A methionine on a short helix, flanked by isoleucine and glycine, sat at the heart of the binding site on the target, an HPr domain-containing protein from Eubacteriales.

Target sequence: MYSTTIYIPDLATAKRFVEVAEKYPDITMSIKSDNLEIDPHSIMGVLSLDLNKRLTLETSDMVTDEFKKDLTPFMADPEA

Starting antibody Fv: VH: EVQLVESGGGLVQPGGSLRLSCAASGFTSSNYAFHWVRQAPGKGLEWVAYINAGLSFTDYADSVKGRFTISADTSKNTAYLQMNSLRAEDTAVYYCSRVRLGRGGSVAFAYWGQGTLVTVSS VL: DIQMTQSPSSLSASVGDRVTITCRASQAIRTRLAWYQQKPGKAPKLLIYAASNLQSGVPSRFSGSGSGTDFTLTISSLQPEDFATYYCQSETLWGTFGQGTKVEIK

Predicted starting complex, target first:
């Protein structure tokens, strides 16, 4: 299982994140916020969350270095 | 009880304006999105607009971009659709809808209001 | 954009019949598909989400299956209250609805 913190501070970033998730349709992923858990392949779910918060991305399996590299744009805290 | 109530529909001439309201009650504070979905008489469903009320993020269908503006008042738990430059093809029942957020997956539009009819006719 | 094509556009059936409605996506969408029921003058009602999950309060005679591009809604034994129009929808960016399938009494 792979887990990391991500930030989705605006609509454009949300669309880009879902595009990245769509590159990996066979990876089981979830985004967790508070008691909610949603499938990041669904833009409707992502865009309904409190996007001011840190989000946790989890996968069920180990992931490739390519996948981790694709996540890099979403890992920087916008307040840092 | 979860409830969505639309209002503000009516008859308007082409080029006119209307403002629709969607009052939400019974929802948890963790669901921030409102949507408008419309249905022309005898036709299928068409998504129109979205807002994340907490961040004022918006998105629109191409068919209404530049003419419609979605907004929200979080203190009233209400979303609005300002419709300008109305055309005959905007004639439809307008539904307010929200996504159900749940464990293990995306959830489609689980919550719908009763709809409000907008008729654009000369 | 993803186009959703339903078939048939309409059908006639009797109470008790098994009814099958199909939906095809123009691109693979995994299981990101919803089914809705709509009766005349009423709002749509969500039946199935994520291709196969039954929404709370929906009778067990409704079921959904499929993944990728081909999806099916099945009503195992049609009831009088099931005469309605059924829509599929992709659960991608705000989704595209299918054109609908009207189920009528024979």
């Amino acid at each position: 299982m792979y887990s990391t913190t991500i930030y989705i501070p605006d609509l454009a970033t949300a669309k880009r994140f879902v595009e990245v998730a769509e590159k990996y349709p066979d990876i089981t992923m979830s985004i967790k916020s508070d008691n909610l858990e949603i499938d990041p392949h669904s833009i409707m779910g992502v865009l309904s969350l409190d996007l001011n918060k840190r989000l946790t991305l989890e996968t069920s399996d180990m992931v490739t270095d390519e996948f981790k590299k694709d996540l890099t744009p979403f890992m920087a805290d916008p307040e840092a | 009880e979860v409830q969505l109530v639309e209002s503000g529909g009516g008859l308007v001439q082409p080029g006119g304006s209307l403002r629709l309201s969607c009052a939400a009650s019974g929802f948890t504070s963790s669901n921030y999105a409102f949507h408008w979905v419309r249905q022309a008489p005898g036709k299928g469903l068409e998504w129109v607009a979205y807002i994340n009320a907490g961040l004022s993020f918006t998105d629109y269908a191409d068919s209404v971009k530049g003419r419609f503006t979605i907004s929200a008042d979080t203190s009233k738990n209400t979303a609005y659709l300002q419709m300008n430059s109305l055309r005959a093809e905007d004639t439809a029942v307008y539904y307010c809808s929200r996504v159900r957020l749940g464990r293990g997956g995306s959830v489609a539009f689980a919550y719908w209001g009763q709809g409000t009819l907008v008729t654009v006719s000369s | 954009d993803i186009q959703m094509t339903q078939s048939p556009s309409s059908l006639s059936a009797s109470v008790g019949d098994r009814v099958t409605i199909t939906c095809r996506a123009s691109q693979a969408i995994r299981t990101r598909l919803a089914w809705y029921q709509q009766k005349p003058g009423k709002a749509p009602k969500l039946l199935i989400y994520a291709a196969s999950n039954l929404q709370s309060g929906v009778p067990s005679r409704f079921s959904g299956s499929g993944s990728g591009t081909d999806f099916t809604l099945t009503i195992s034994s049609l009831q009088p209250e099931d005469f309605a129009t059924y829509y599929c929808q992709s659960e991608t960016l705000w989704g595209t609805f299918g054109q609908g399938t009207k189920v009528e009494i024979k």

Every structure and binding outcome described here came from computational prediction, not measurement. Binder residues are marked HC (heavy chain) or LC (light chain), and unmarked residues belong to the target. Numbering is sequential along each chain and follows no antibody scheme.

In the starting model, HC Val99 and HC Phe109 rested against that methionine, Met44, while HC Tyr50 and LC Trp94 covered nearby Leu47. Salt bridges reached Lys15, Glu22 and Glu37. Each round altered the working design, meaning the best so far, and was judged against it.

## Round 1: HC position 33

Carrying HC p.Ala33Ile, the binder was predicted to attach less firmly. The alanine, in CDR-H1, had lain against Ser48. The variant could not be placed reliably on the target, so crowding by the larger side chain in this background was only a possible explanation. Alanine stayed.

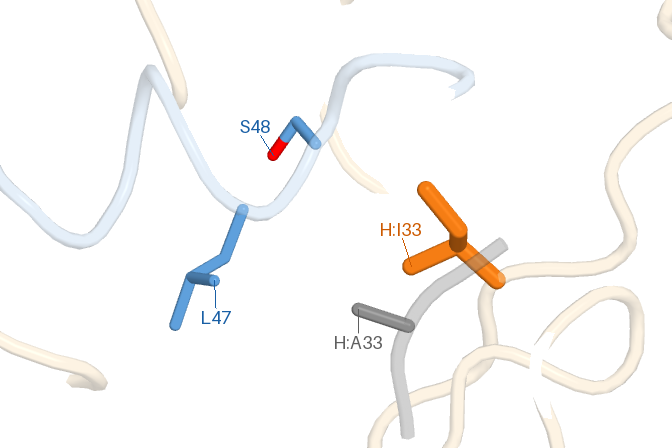
HC p.Ala33Ile beside Leu47 and Ser48, with the old side chain gray, the new one orange and target residues blue. Dashes in these pictures mark polar contacts in a single prediction; the text goes by what most predictions agree on, which may be fewer bonds.

## Round 2: HC position 57

HC p.Phe57Ser likely made a poorer binder than the working design, by prediction, and was dropped. The CDR-H2 ring had covered Pro9, Asp10, Leu11 and Leu51. No dependable complex emerged with serine, which was probably too small and polar to replace that packing.

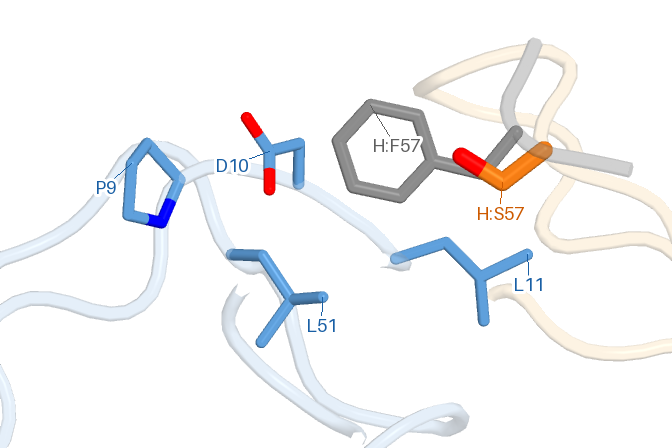
HC p.Phe57Ser with Pro9, Asp10, Leu11 and Leu51.

## Round 3: LC position 92

LC p.Thr92Asn was computed to be roughly binding-neutral. The CDR-L3 threonine had grazed Glu22 and Ile43, whereas asparagine hydrogen-bonded to the His41 backbone and paired its own backbone with that of Ile43. Meanwhile, LC Arg32 switched its salt bridge from Glu22 to Asp39 and lost its bond to the His41 backbone. Gains and losses may have cancelled, and threonine remained.

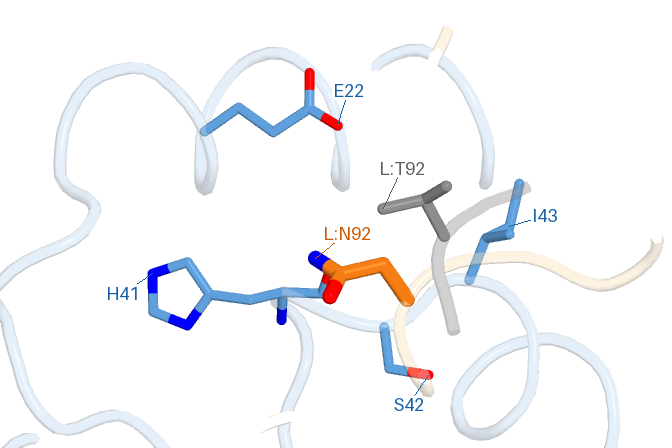
LC p.Thr92Asn with Glu22, His41, Ser42 and Ile43.

## Round 4: CDR-H2, CDR-H3 and CDR-L3

With HC p.Leu55Gln + HC p.Leu101Phe + LC p.Thr92Ser + LC p.Leu93Gly, the binder was expected to attach more firmly, and all four entered the working design.

HC Leu55 had leaned on Leu51 and Asn52; glutamine kept Leu51 and added a hydrogen bond to Asp50. HC Phe101 retained the leucine's contacts with Leu36 and Ser48, and its larger ring also reached the hydrophobic Ile38. LC Ser92, like threonine, made only glancing contact. LC Gly93 gave up packing against Lys15 and Ile43 but formed backbone-to-backbone hydrogen bonds with His41 and Ile43, perhaps because glycine let the loop approach closely.

Elsewhere, HC His35 met Met44, while HC Tyr32 lost its backbone bond to Ser48 and LC Arg32 its salt bridge to Glu22. No single substitution could be credited with the improvement.

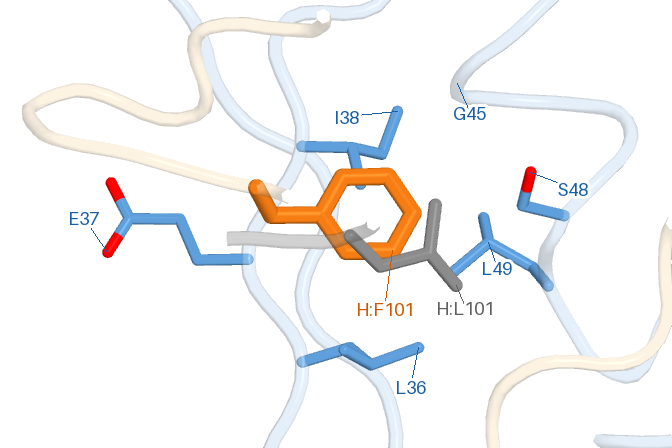
HC p.Leu101Phe among target residues including Leu36, Ile38 and Ser48.

## Round 5: HC position 59

HC p.Asp59Glu gave a binder modelled as on par with the working design. Both acids formed a salt bridge from CDR-H2 to Lys15, suggesting that the flexible lysine accommodated either length. LC Gly93 lost its bond to Ile43 without evident cost. Aspartate was retained.

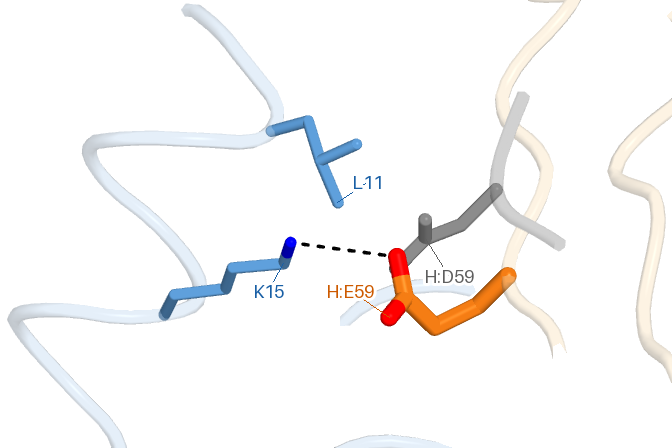
HC p.Asp59Glu with Leu11 and Lys15.

## Round 6: HC position 105

HC p.Gly105Val was a predicted loss for binding and was set aside. The CDR-H3 glycine had made a backbone-to-backbone hydrogen bond with Asp39. Valine kept it and added packing against Glu37, Ile38 and Asp39, but HC Phe101 lost touch with Ile38. The new side chain may have displaced a more useful contact or strained the loop.

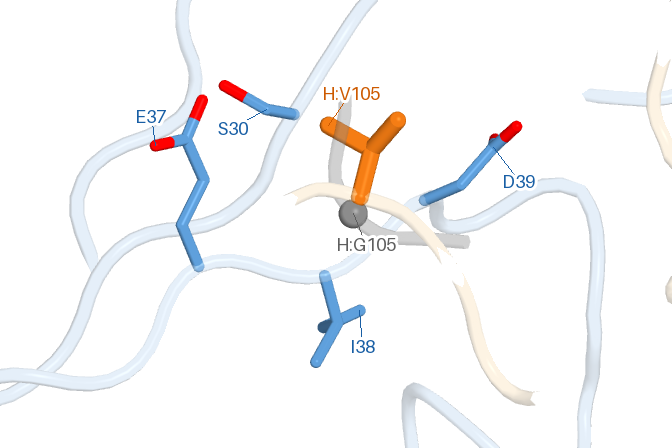
HC p.Gly105Val with the target's Ser30, Glu37, Ile38 and Asp39.

## Round 7: CDR-H1, CDR-H2 and CDR-L3

Carrying HC p.Tyr32Gln + HC p.Phe57Val + LC p.Gly93Ser + LC p.Gly95Ala, the binder was predicted to attach about as firmly as before. HC Gln32 lost the tyrosine's faint contact with Ser48, and HC Val57 met Leu11 in place of Asp10 and Leu51. LC Ser93 preserved both backbone bonds and added a hydrogen bond to Glu22, while LC Ala95 settled against Met44, which glycine had only brushed. Individual effects could have offset one another, and none of the four was kept.

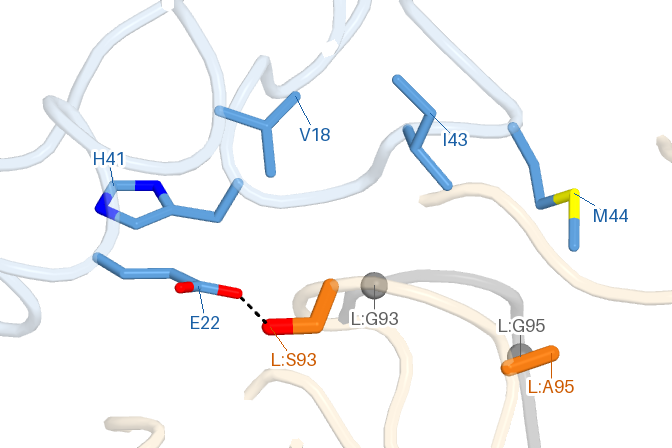
LC p.Gly93Ser + LC p.Gly95Ala with Val18, Glu22, His41, Ile43 and Met44.

## Round 8: CDR-H3, CDR-L1 and CDR-L3

HC p.Val107Pro + LC p.Arg32Trp + LC p.Ser92Asp + LC p.Trp94Asp yielded a far poorer predicted binder than the working design and was discarded. HC Val107 had covered Ser42, Met44 and Gly45, and LC Trp94 had covered Ile43 and Leu47. LC Arg32 had paired with Asp39 and hydrogen-bonded to His41 and the Pro25 backbone, whereas LC Ser92 had scarcely reached the target.

The variant's placement was too uncertain to give new contacts. Removing a salt bridge and putting an acid against hydrophobic residues were plausible causes, but neither was isolated.

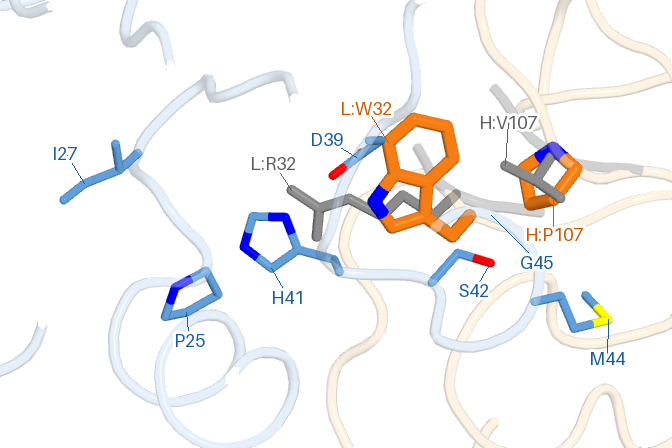
LC p.Arg32Trp + HC p.Val107Pro laid onto the earlier design's pose, near Pro25, Asp39, His41 and Met44.

## Round 9: HC position 55

HC p.Gln55Arg was essentially binding-neutral in the prediction. Glutamine had hydrogen-bonded to Asp50 and lain against it and Leu51. Arginine only skimmed Asp50, forming no salt bridge despite the opposite charge. The contacts did not explain why so little was lost. Glutamine stayed.

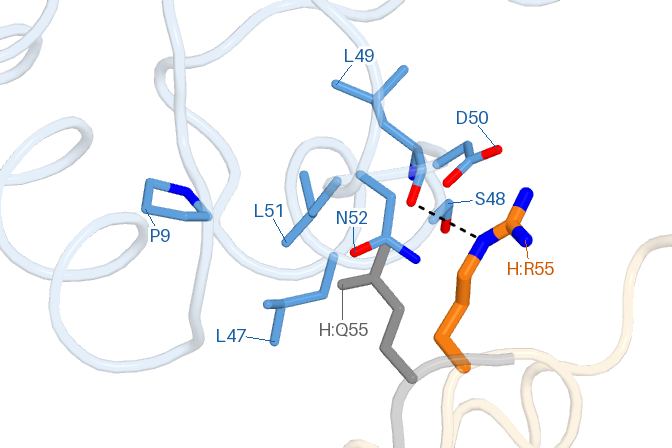
HC p.Gln55Arg among target residues including Asp50, Leu51 and Asn52.

## Round 10: HC position 32

With HC p.Tyr32Trp, the binder was expected to attach with roughly equal firmness. By now this CDR-H1 tyrosine only brushed Ser48, and tryptophan found no lasting partner. HC Phe57 gained Leu11 and Leu47, while losses included the bond from HC Tyr50 to the Leu47 backbone. The position seemed peripheral, and tyrosine remained.

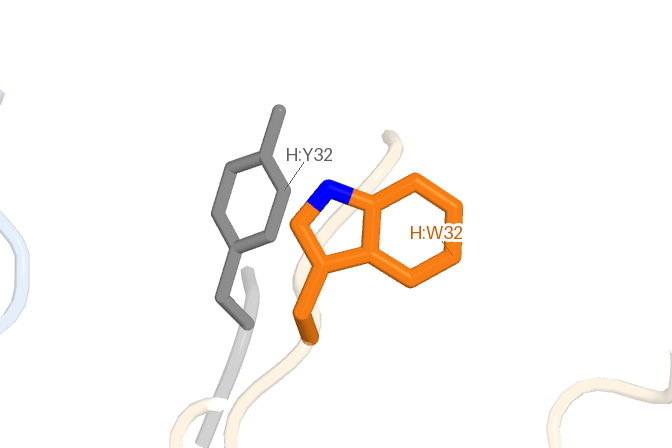
HC p.Tyr32Trp, with the old binder laid onto the new pose and no target residue close enough to draw.

## Round 11: HC position 33

HC p.Ala33Ile now gave a better predicted binder than the working design and was adopted. Alanine had only marginal contact with Ser48 in this background, and isoleucine packed against it. HC Gln55 also gained a hydrogen bond to the Leu49 backbone, while HC Val107 left Ser42.

The same substitution had been unfavorable in round 1. The only intervening changes were those of round 4, which perhaps opened a gap that isoleucine could fill. A substitution's value depended on the sequence around it.

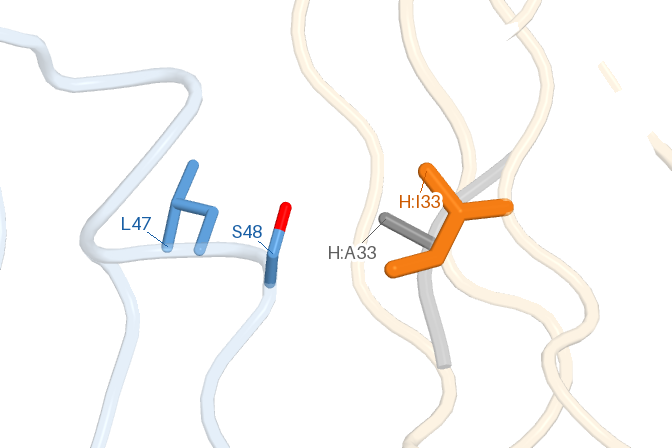
HC p.Ala33Ile with Leu47 and Ser48.

## Round 12: CDR-H2, CDR-L1 and CDR-L3

HC p.Gln55Leu + HC p.Phe57Leu + LC p.Arg32Tyr + LC p.Ser92Asp was a large computed loss for binding and was rejected. No trustworthy complex was obtained, leaving only the old contacts as clues. Leucine lacked the amide of HC Gln55, which had bonded to the Leu49 and Leu51 backbones, and the ring of HC Phe57, which had covered Asp10 and Leu51. Tyrosine could not supply the charge that LC Arg32 had offered Asp39.

As in round 8, that arginine was removed and the lightly engaged LC Ser92 became aspartate. Both changes were suspects, but their effects could not be separated.

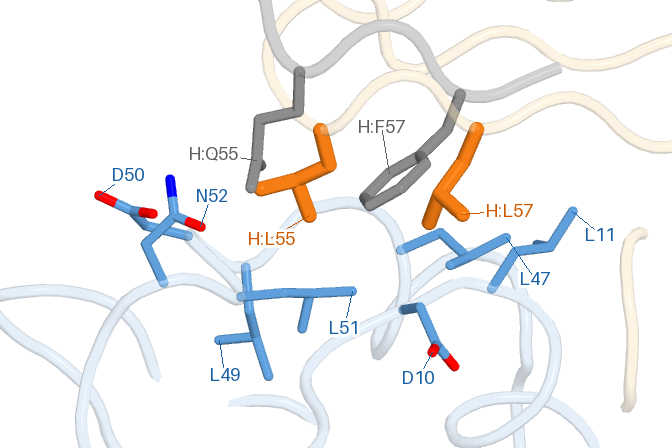
HC p.Gln55Leu + HC p.Phe57Leu laid onto the earlier design's pose, near Asp10, Leu49, Asp50 and Leu51.

## Round 13: HC position 105

Carrying HC p.Gly105Tyr, the binder was predicted to attach far less firmly. In place of glycine's backbone bond to Asp39, tyrosine hydrogen-bonded to Glu37 and pressed against the target's Ser30, Glu37, Ile38 and Asp39. As with valine, HC Phe101 lost Ile38, suggesting that bulk here disturbed the loop's fit despite adding contacts. Glycine stayed.

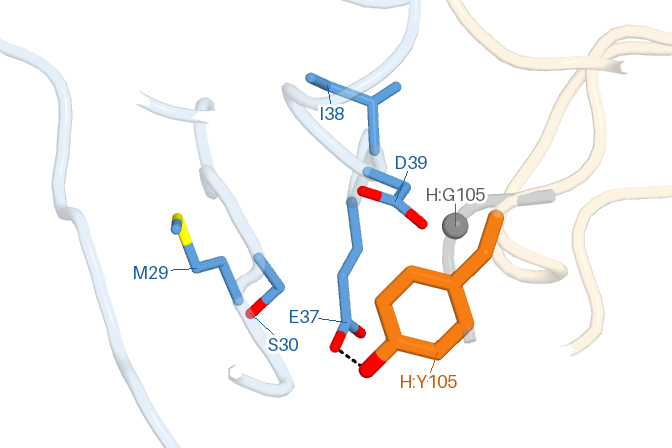
HC p.Gly105Tyr with the target's Met29, Ser30, Glu37, Ile38 and Asp39.

## Round 14: CDR-H2, CDR-H3 and CDR-L3

HC p.Tyr50Leu + HC p.Asp59Trp + HC p.Gly104Lys + LC p.Trp94Leu was modelled as a much poorer binder than the working design and was not kept. HC Leu50 touched Met44 and Leu47 but lacked tyrosine's hydrogen bond to the Leu47 backbone. HC Trp59 spread over Leu11, Lys15, Ile43 and Leu47 at the expense of the salt bridge. HC Lys104 found no stable partner where glycine had grazed Glu37 and Asp39. LC Leu94 hardly reached Met44, whereas tryptophan had covered Ile43, Met44 and Leu47. The new packing apparently failed to repay these losses, though no one substitution could be blamed.

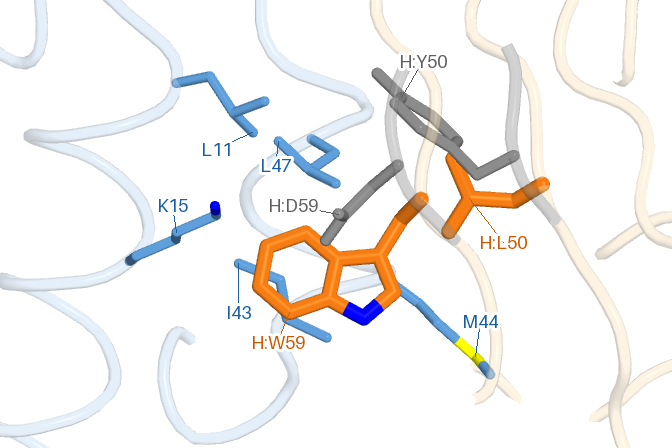
HC p.Asp59Trp + HC p.Tyr50Leu with Leu11, Lys15, Ile43, Met44 and Leu47.

## Round 15: HC position 100

HC p.Arg100Gly was a predicted gain for binding and joined the working design. Neither residue made sustained contact with the target, so direct interactions did not explain the result. HC Val107 newly reached Ile38, hinting that glycine let CDR-H3 settle into a better shape.

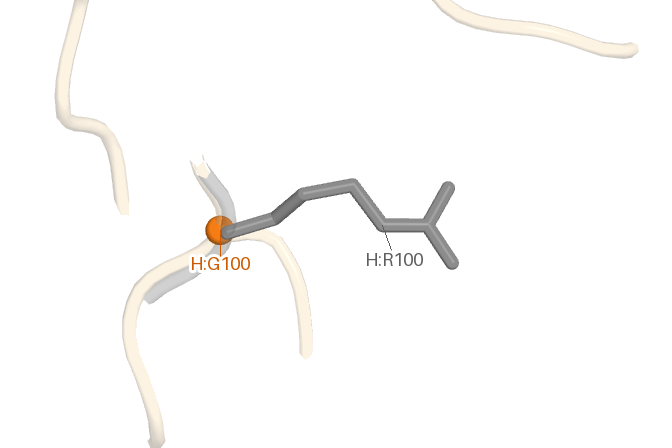
HC p.Arg100Gly, with no target residue close enough to draw.

## What the predictions favored

The best design overall came from round 15: VH: EVQLVESGGGLVQPGGSLRLSCAASGFTSSNYIFHWVRQAPGKGLEWVAYINAGQSFTDYADSVKGRFTISADTSKNTAYLQMNSLRAEDTAVYYCSRVGFGRGGSVAFAYWGQGTLVTVSS VL: DIQMTQSPSSLSASVGDRVTITCRASQAIRTRLAWYQQKPGKAPKLLIYAASNLQSGVPSRFSGSGSGTDFTLTISSLQPEDFATYYCQSESGWGTFGQGTKVEIK

It carried HC p.Ala33Ile + HC p.Leu55Gln + HC p.Arg100Gly + HC p.Leu101Phe + LC p.Thr92Ser + LC p.Leu93Gly. It was predicted to bind far better than the starting design, with a confidently modelled interface.

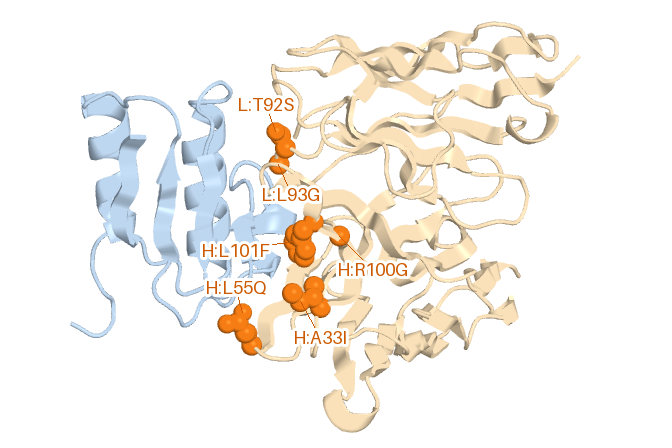
The whole final complex, with the target pale blue, the binder pale orange and side chains that differ from the start as orange spheres.

The predictions favored nonpolar and aromatic cover for the central helix and its neighboring strand. HC His35, HC Val107 and HC Phe109 surrounded Met44, HC Tyr50 and LC Trp94 covered Leu47, and HC Phe101 spanned Leu36 and Ile38. HC Phe57 extended the packing to Leu51, and HC Ile33 suited Ser48 once the round 4 substitutions were present.

Around that core, the favored designs matched polar groups: an acid at HC 59 for Lys15, arginine at LC 32 for Asp39 and His41, and, less strictly, glutamine at HC 55 for Asp50. They also used small residues, with glycine at HC 105 and LC 93 making backbone hydrogen bonds and glycine at HC 100 apparently helping indirectly.

The predictions disfavored bulk at HC 105 and serine at HC 57. On the weaker evidence of combined substitutions, they also argued against aspartate at LC 92 and against giving up LC Arg32, LC Trp94, HC Tyr50 or the acid at HC 59.